Substitutions in an antibody Fv against a helix-turn-helix protein

The starting design was an antibody Fv set against a helix-turn-helix domain protein from Rhodobacterales, which it met with all three VH loops and CDR-L3. Every structure and outcome described here was computed, and none of these binders was made or tested.

Target: MFDTRLTQIELAARWRISHRTLEYWRSLGEGPRFIKIGRLVIYRMEDVVAFENRELSEIPADKAGD

Starting design: VH: QVQLQESGPGLVKPSETLSLTCTVSGGSISGSNLLWGWIRQPPGKGLEWIGSIHYTGITDYNPSLKSRVTISVDTSKNQFSLKMNSMTAADTAVYYCARTQLRIDLISGSGEDFYIDYWGQGTLVTVSS VL: QSALTQPPSVSGAPGQRVAISCTGSSANVGDGQGMHWYQQLPRTAPKLLIYGANKRPSGVPDRFSGSQSGTSASLVITGLQPEDEADYFCQSLDYDPINIVFGTGTKVTVL

Numbering is sequential along each chain, and binder residues are marked VH or VL. In CDR-H3, VH I104 lay against target W15, I17 and W25, VH L106 against target W15, E52 and E55, and VH I107 against target L56. Target Y24 was surrounded by VH L35, D60, L102 and F114 and by VL I98. VH H54 and I58 covered target L28, while VH H54 and the backbone of VH N33 hydrogen-bonded to target E30. VL Y95 and VH D113 bonded to target T21, and VL D96 paired with target R20. Each round altered the best design so far, called the template.

Round 1 made VH G31P: probably a worse binder, by prediction. The glycine had only grazed target E30, and the proline made no steady contact. VH N33 and H54 lost their hydrogen bonds to target E30, although VH S32 gained one. Proline restricts the backbone and may have bent CDR-H1 into a less suitable shape.

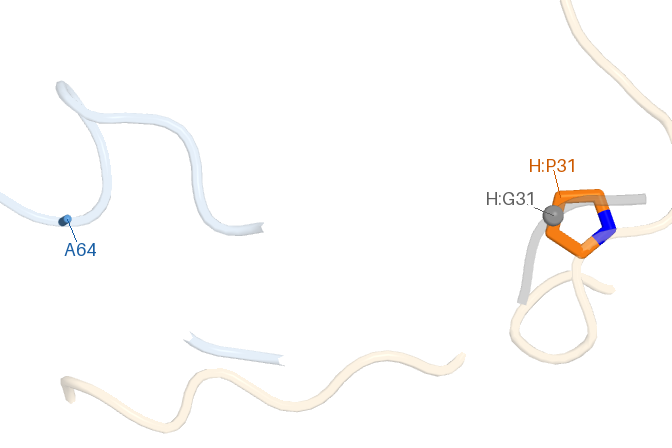
VH G31P near target A64, with the old residue in gray, the new in orange and the target's residues in blue. Dashes in these pictures mark polar contacts in a single prediction; the text follows the consensus of the predictions, so the two can differ.

In round 2, VL I98V was predicted to leave binding about unchanged. Valine, a carbon shorter than isoleucine, still rested on target Y24, while VL Y95 lost touch with target S18. The substitution was not kept.

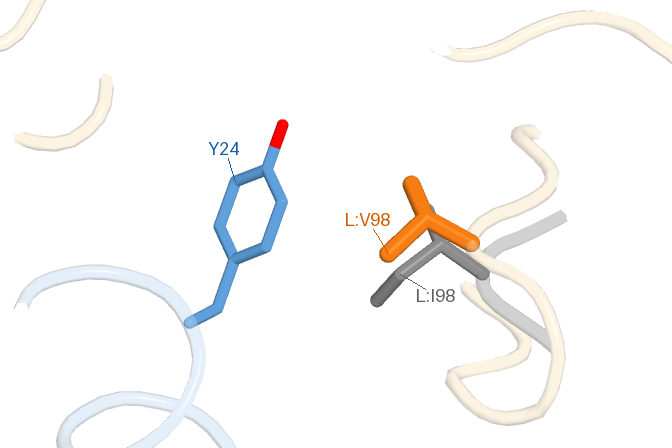
VL I98V beside target Y24.

In round 3, VH L106D + VH G109A appeared in the model to leave the Fv far worse at binding. The leucine had lain against target W15, E52 and E55, and the glycine had brushed target W15 and R16, but the variant could not be placed reliably. Aspartate would trade a nonpolar contact for a negative charge beside glutamates, a plausible cause, though the alanine may also have mattered.

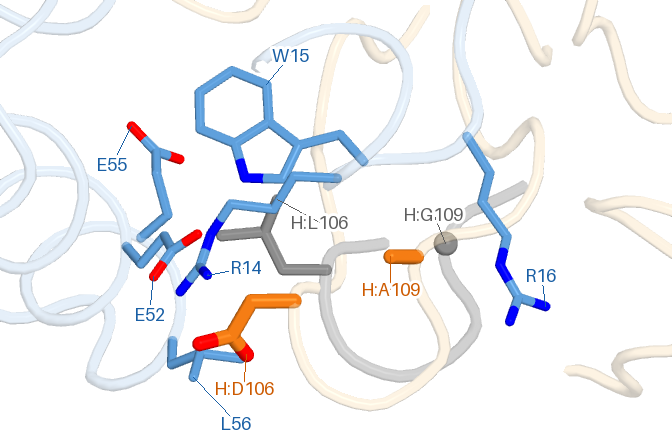
VH L106D + VH G109A with target R14, W15, R16, E52, E55 and L56.

Round 4 made VH G27E + VH N33D: a far worse binder, as computed. VH G27 had made no steady contact, whereas the backbone of VH N33 had bonded to target E30. Again no trustworthy arrangement emerged. Added negative charge near that glutamate may have been repelled, but the substitutions were not tried separately.

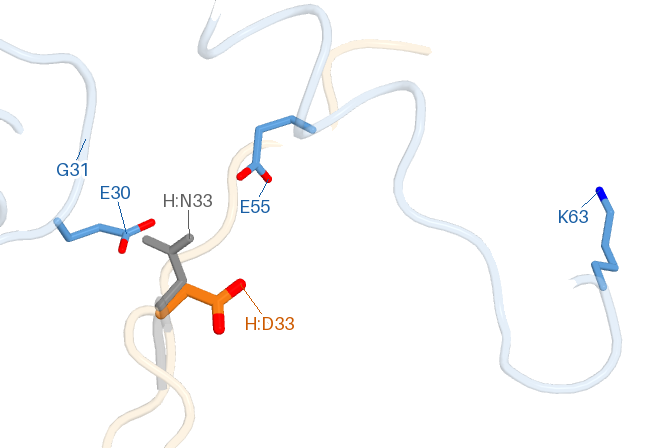
VH N33D with target E30, G31, E55 and K63.

In round 5, VH N33G + VH S110G was predicted to strengthen binding. VH G33 kept the backbone bond to target E30, which needs no side chain, and VH G110 skimmed target W15 and R16 as the serine had. The differences lay elsewhere in CDR-H3. VH R103 bonded to the backbone of target E55, VH G111 formed a backbone-to-backbone bond with target W15, and VH E112 settled on target I17. Meanwhile VH L102 left target Y24, and VH D113 lost its bond to target T21. Glycine's flexibility may have let the loops reseat, though neither substitution could be credited alone. This variant became the template.

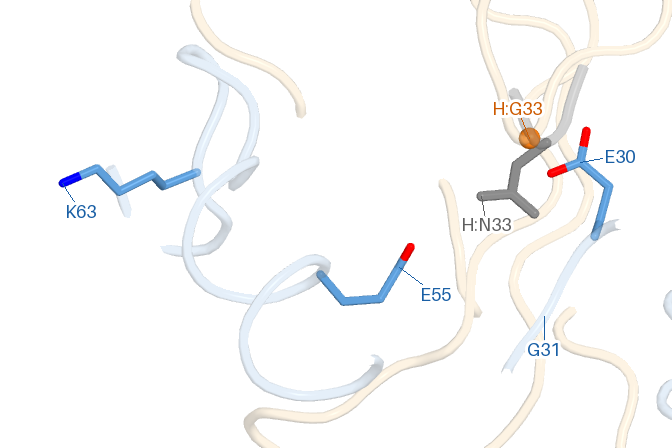
VH N33G with target E30, G31, E55 and K63.

In round 6, VL G32S appeared to leave the modelled Fv better at binding. The glycine had scarcely reached target R16, whereas the serine lay against target I17 and hydrogen-bonded to the backbone of target S18. A small hydroxyl side chain can reach a loop's exposed peptide groups without crowding them, which probably explains the gain. It was added to the template.

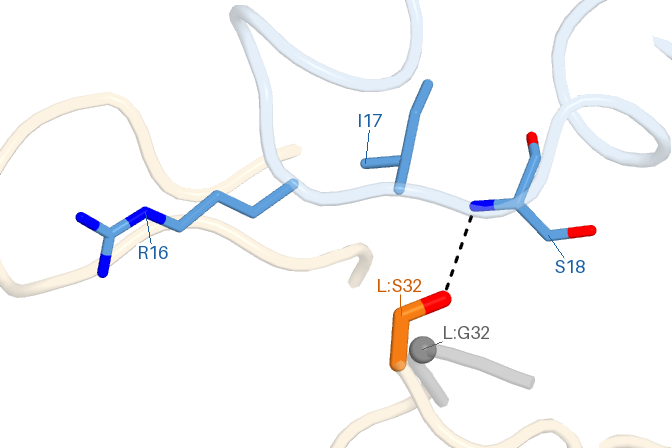
VL G32S with target R16, I17 and S18.

Round 7 made VH T56S: probably a neutral change in predicted binding. Both side chains only brushed target L28, so the threonine's methyl group seemed to contribute little. The template stayed as it was.

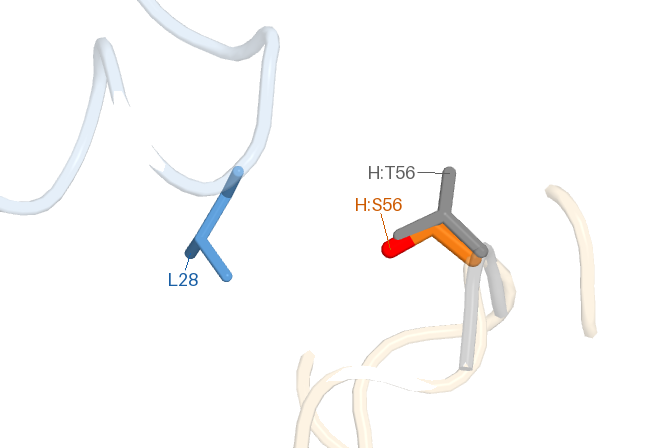
VH T56S beside target L28.

In round 8, VH S32Y + VH R103H was predicted to weaken binding. The tyrosine grazed target E30, as the serine had, and also target K63. The arginine had formed salt bridges with target E55 and E58 and bonded to the backbone of target E55, but histidine, shorter and mostly uncharged, held no steady contact. That loss was the likelier cause, despite added contacts from VH I104 to target I17 and from VL D96 to target R20. The tyrosine's share remained unknown.

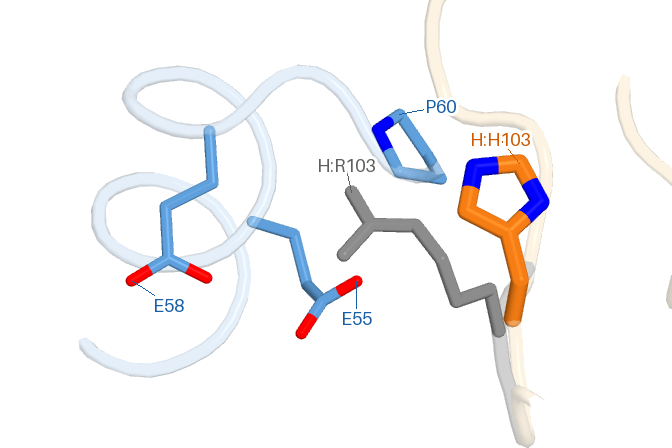
VH R103H with target E55, E58 and P60.

In round 9, VL P57Q appeared in the model to leave the Fv no better or worse at binding. The proline had lightly touched target A64, and the glutamine made no lasting contact, as might be expected at the rim of an interface. VH I107 picked up target I59, but the substitution was not kept.

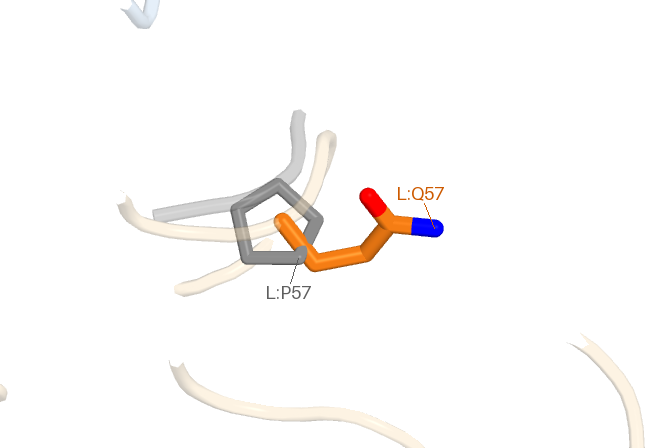
VL P57Q, with the old binder laid onto the new pose and no target residue close enough to draw.

Round 10 made VH I104L + VL I98V: probably a worse binder, by computation. VH I104 had fitted against target W15, W25 and F51, and the leucine exchanged target F51 for I17. The valine stayed on target Y24. VL S32 lost its hold on target I17 and S18, while VL D96 paired with target R20. Since the valine had been neutral in the starting design, suspicion fell on leucine's different branching in this aromatic patch.

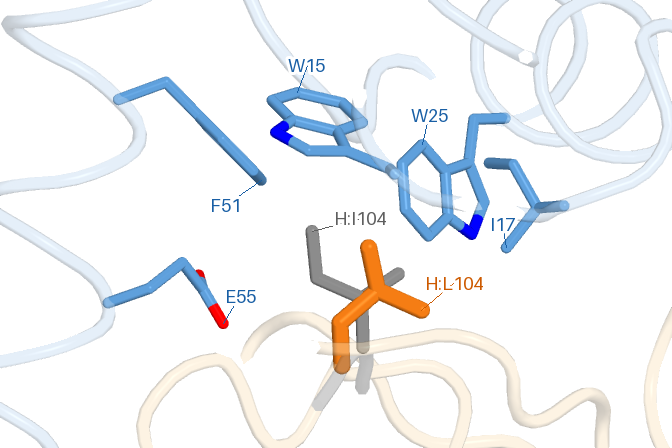
VH I104L with target W15, I17, W25, F51 and E55.

In round 11, VH R103G + VH I104L was predicted to weaken binding greatly. Glycine gave up the bonds to target E55 and E58 and merely grazed target K63, and leucine kept target W25 and F51 but not W15. VH L106 also left target E55, and VH E112 left target I17 and S18. New contacts from VH Y115 to target K63 and from VL D96 to target R20 apparently could not offset this loosening of CDR-H3.

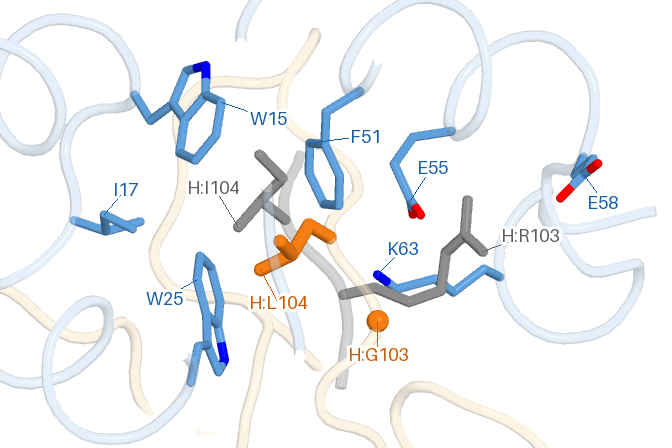
VH R103G + VH I104L with target W15, I17, W25, F51, E55, E58 and K63.

In round 12, VH Y55R + VL S32G appeared to leave the modelled Fv worse at binding. Arginine formed a salt bridge with target E30, which the tyrosine had hardly touched, while VL Y51 reached target D62 and VL D96 paired with target R20. However, the glycine lost the serine's contacts with target I17 and S18, VH R103 lost its bond to the target E55 backbone, and VH I104 left target F51. Undoing round 6 probably contributed, and the new arginine's own effect was unresolved.

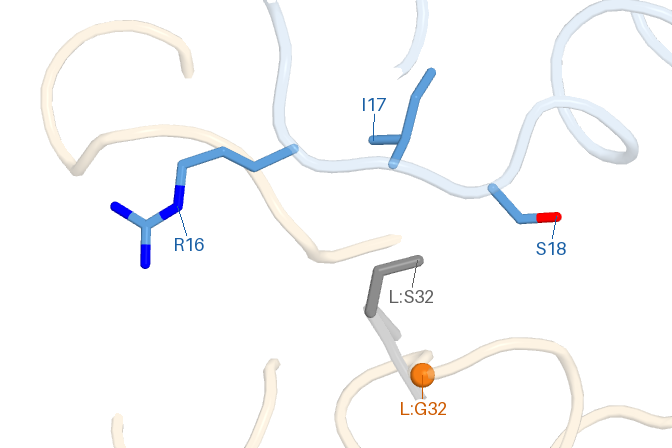
VL S32G with target R16, I17 and S18.

Round 13 made VL I98V alone on the current template: probably a neutral change, as predicted. Valine again met target Y24, joined by VL Y95, and VL D96 paired with target R20. It was not kept, but it pointed more firmly to VH I104L as the cause of the decline in round 10.

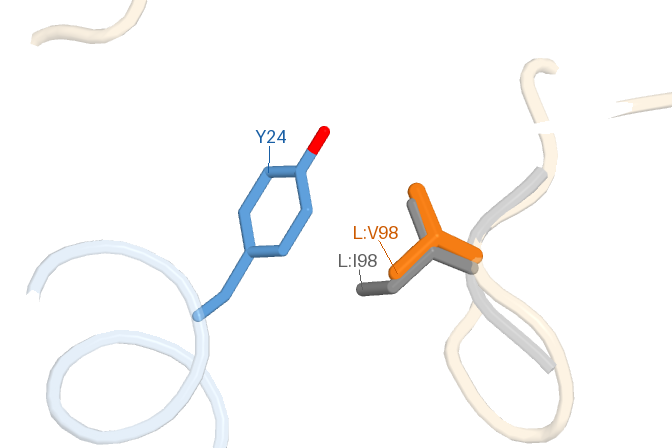
VL I98V beside target Y24.

In round 14, VL L93I + VL I98V was predicted to weaken binding sharply. Neither residue at VL 93 touched the target steadily, and the valine remained on target Y24, yet the Fv shifted. VH I104 left target F51, VH E112 left target I17, and VH R103 lay against target E55 without its backbone bond. New bonds joined VH G109 to target R16 and VH D113 to target T21. Because the valine alone was neutral, VL L93I was implicated, by itself or in combination, perhaps through altered packing between the loops.

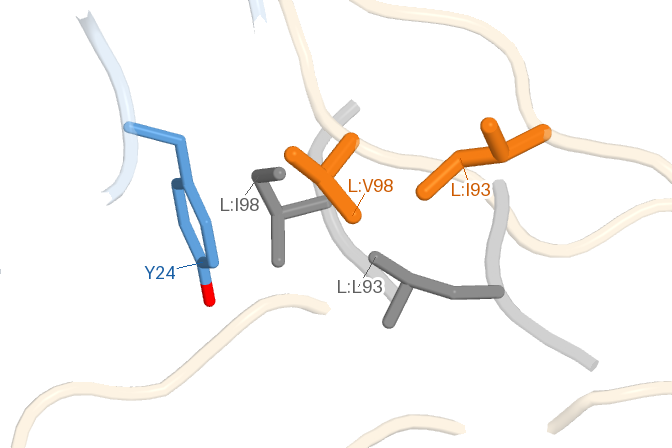
VL L93I + VL I98V with target Y24.

In round 15, VH R103Y + VL S32H appeared in the model to leave the Fv far worse at binding. Tyrosine lay against target K63, abandoning the arginine's bonds to target E55 and E58. Histidine covered target R16, I17 and S18, bonding to the backbone of target R16 instead of S18. VH I104 traded target F51 for I17, and VH G109 bonded to target R16. Lost charge pairing, added bulk or both could have been responsible.

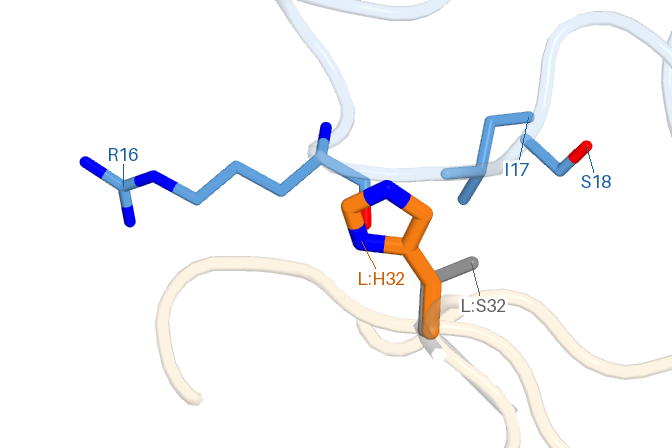
VL S32H with target R16, I17 and S18.

The best design was therefore the template from round 6, carrying VH N33G + VH S110G + VL G32S. It was predicted to bind far better than the starting design, with a confidently modelled interface.

Final design: VH: QVQLQESGPGLVKPSETLSLTCTVSGGSISGSGLLWGWIRQPPGKGLEWIGSIHYTGITDYNPSLKSRVTISVDTSKNQFSLKMNSMTAADTAVYYCARTQLRIDLISGGGEDFYIDYWGQGTLVTVSS VL: QSALTQPPSVSGAPGQRVAISCTGSSANVGDSQGMHWYQQLPRTAPKLLIYGANKRPSGVPDRFSGSQSGTSASLVITGLQPEDEADYFCQSLDYDPINIVFGTGTKVTVL

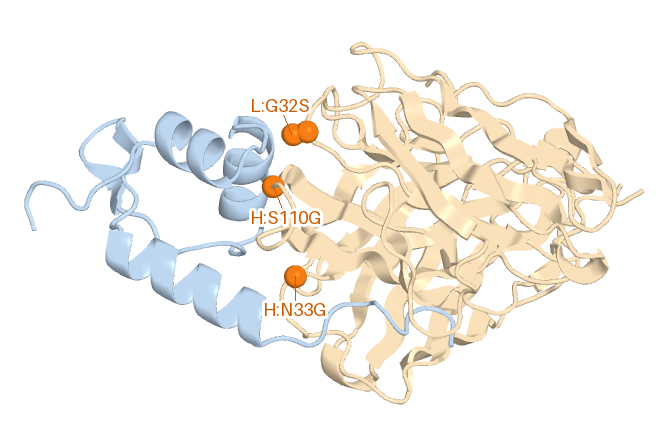
The final complex, with the target in pale blue, the binder in pale orange and the side chains that differ from the start as orange spheres.

The predictions favored a binder with a nonpolar core: isoleucine at VH 104 against target W15, W25 and F51, with VH L106 and I107 reaching target L56. Target Y24 stayed enclosed by VH L35, D60 and F114 and by isoleucine or valine at VL 98, and target L28 by VH H54 and I58. Around this core they favored serine at VL 32 for the backbone of target S18, the glycine pair at VH 33 and 110, and arginine at VH 103 for target E55 and E58, although that arginine was never replaced alone. They disfavored proline at VH 31, and variants that put acidic side chains near the target's glutamates or changed the branching at VH 104 or VL 93.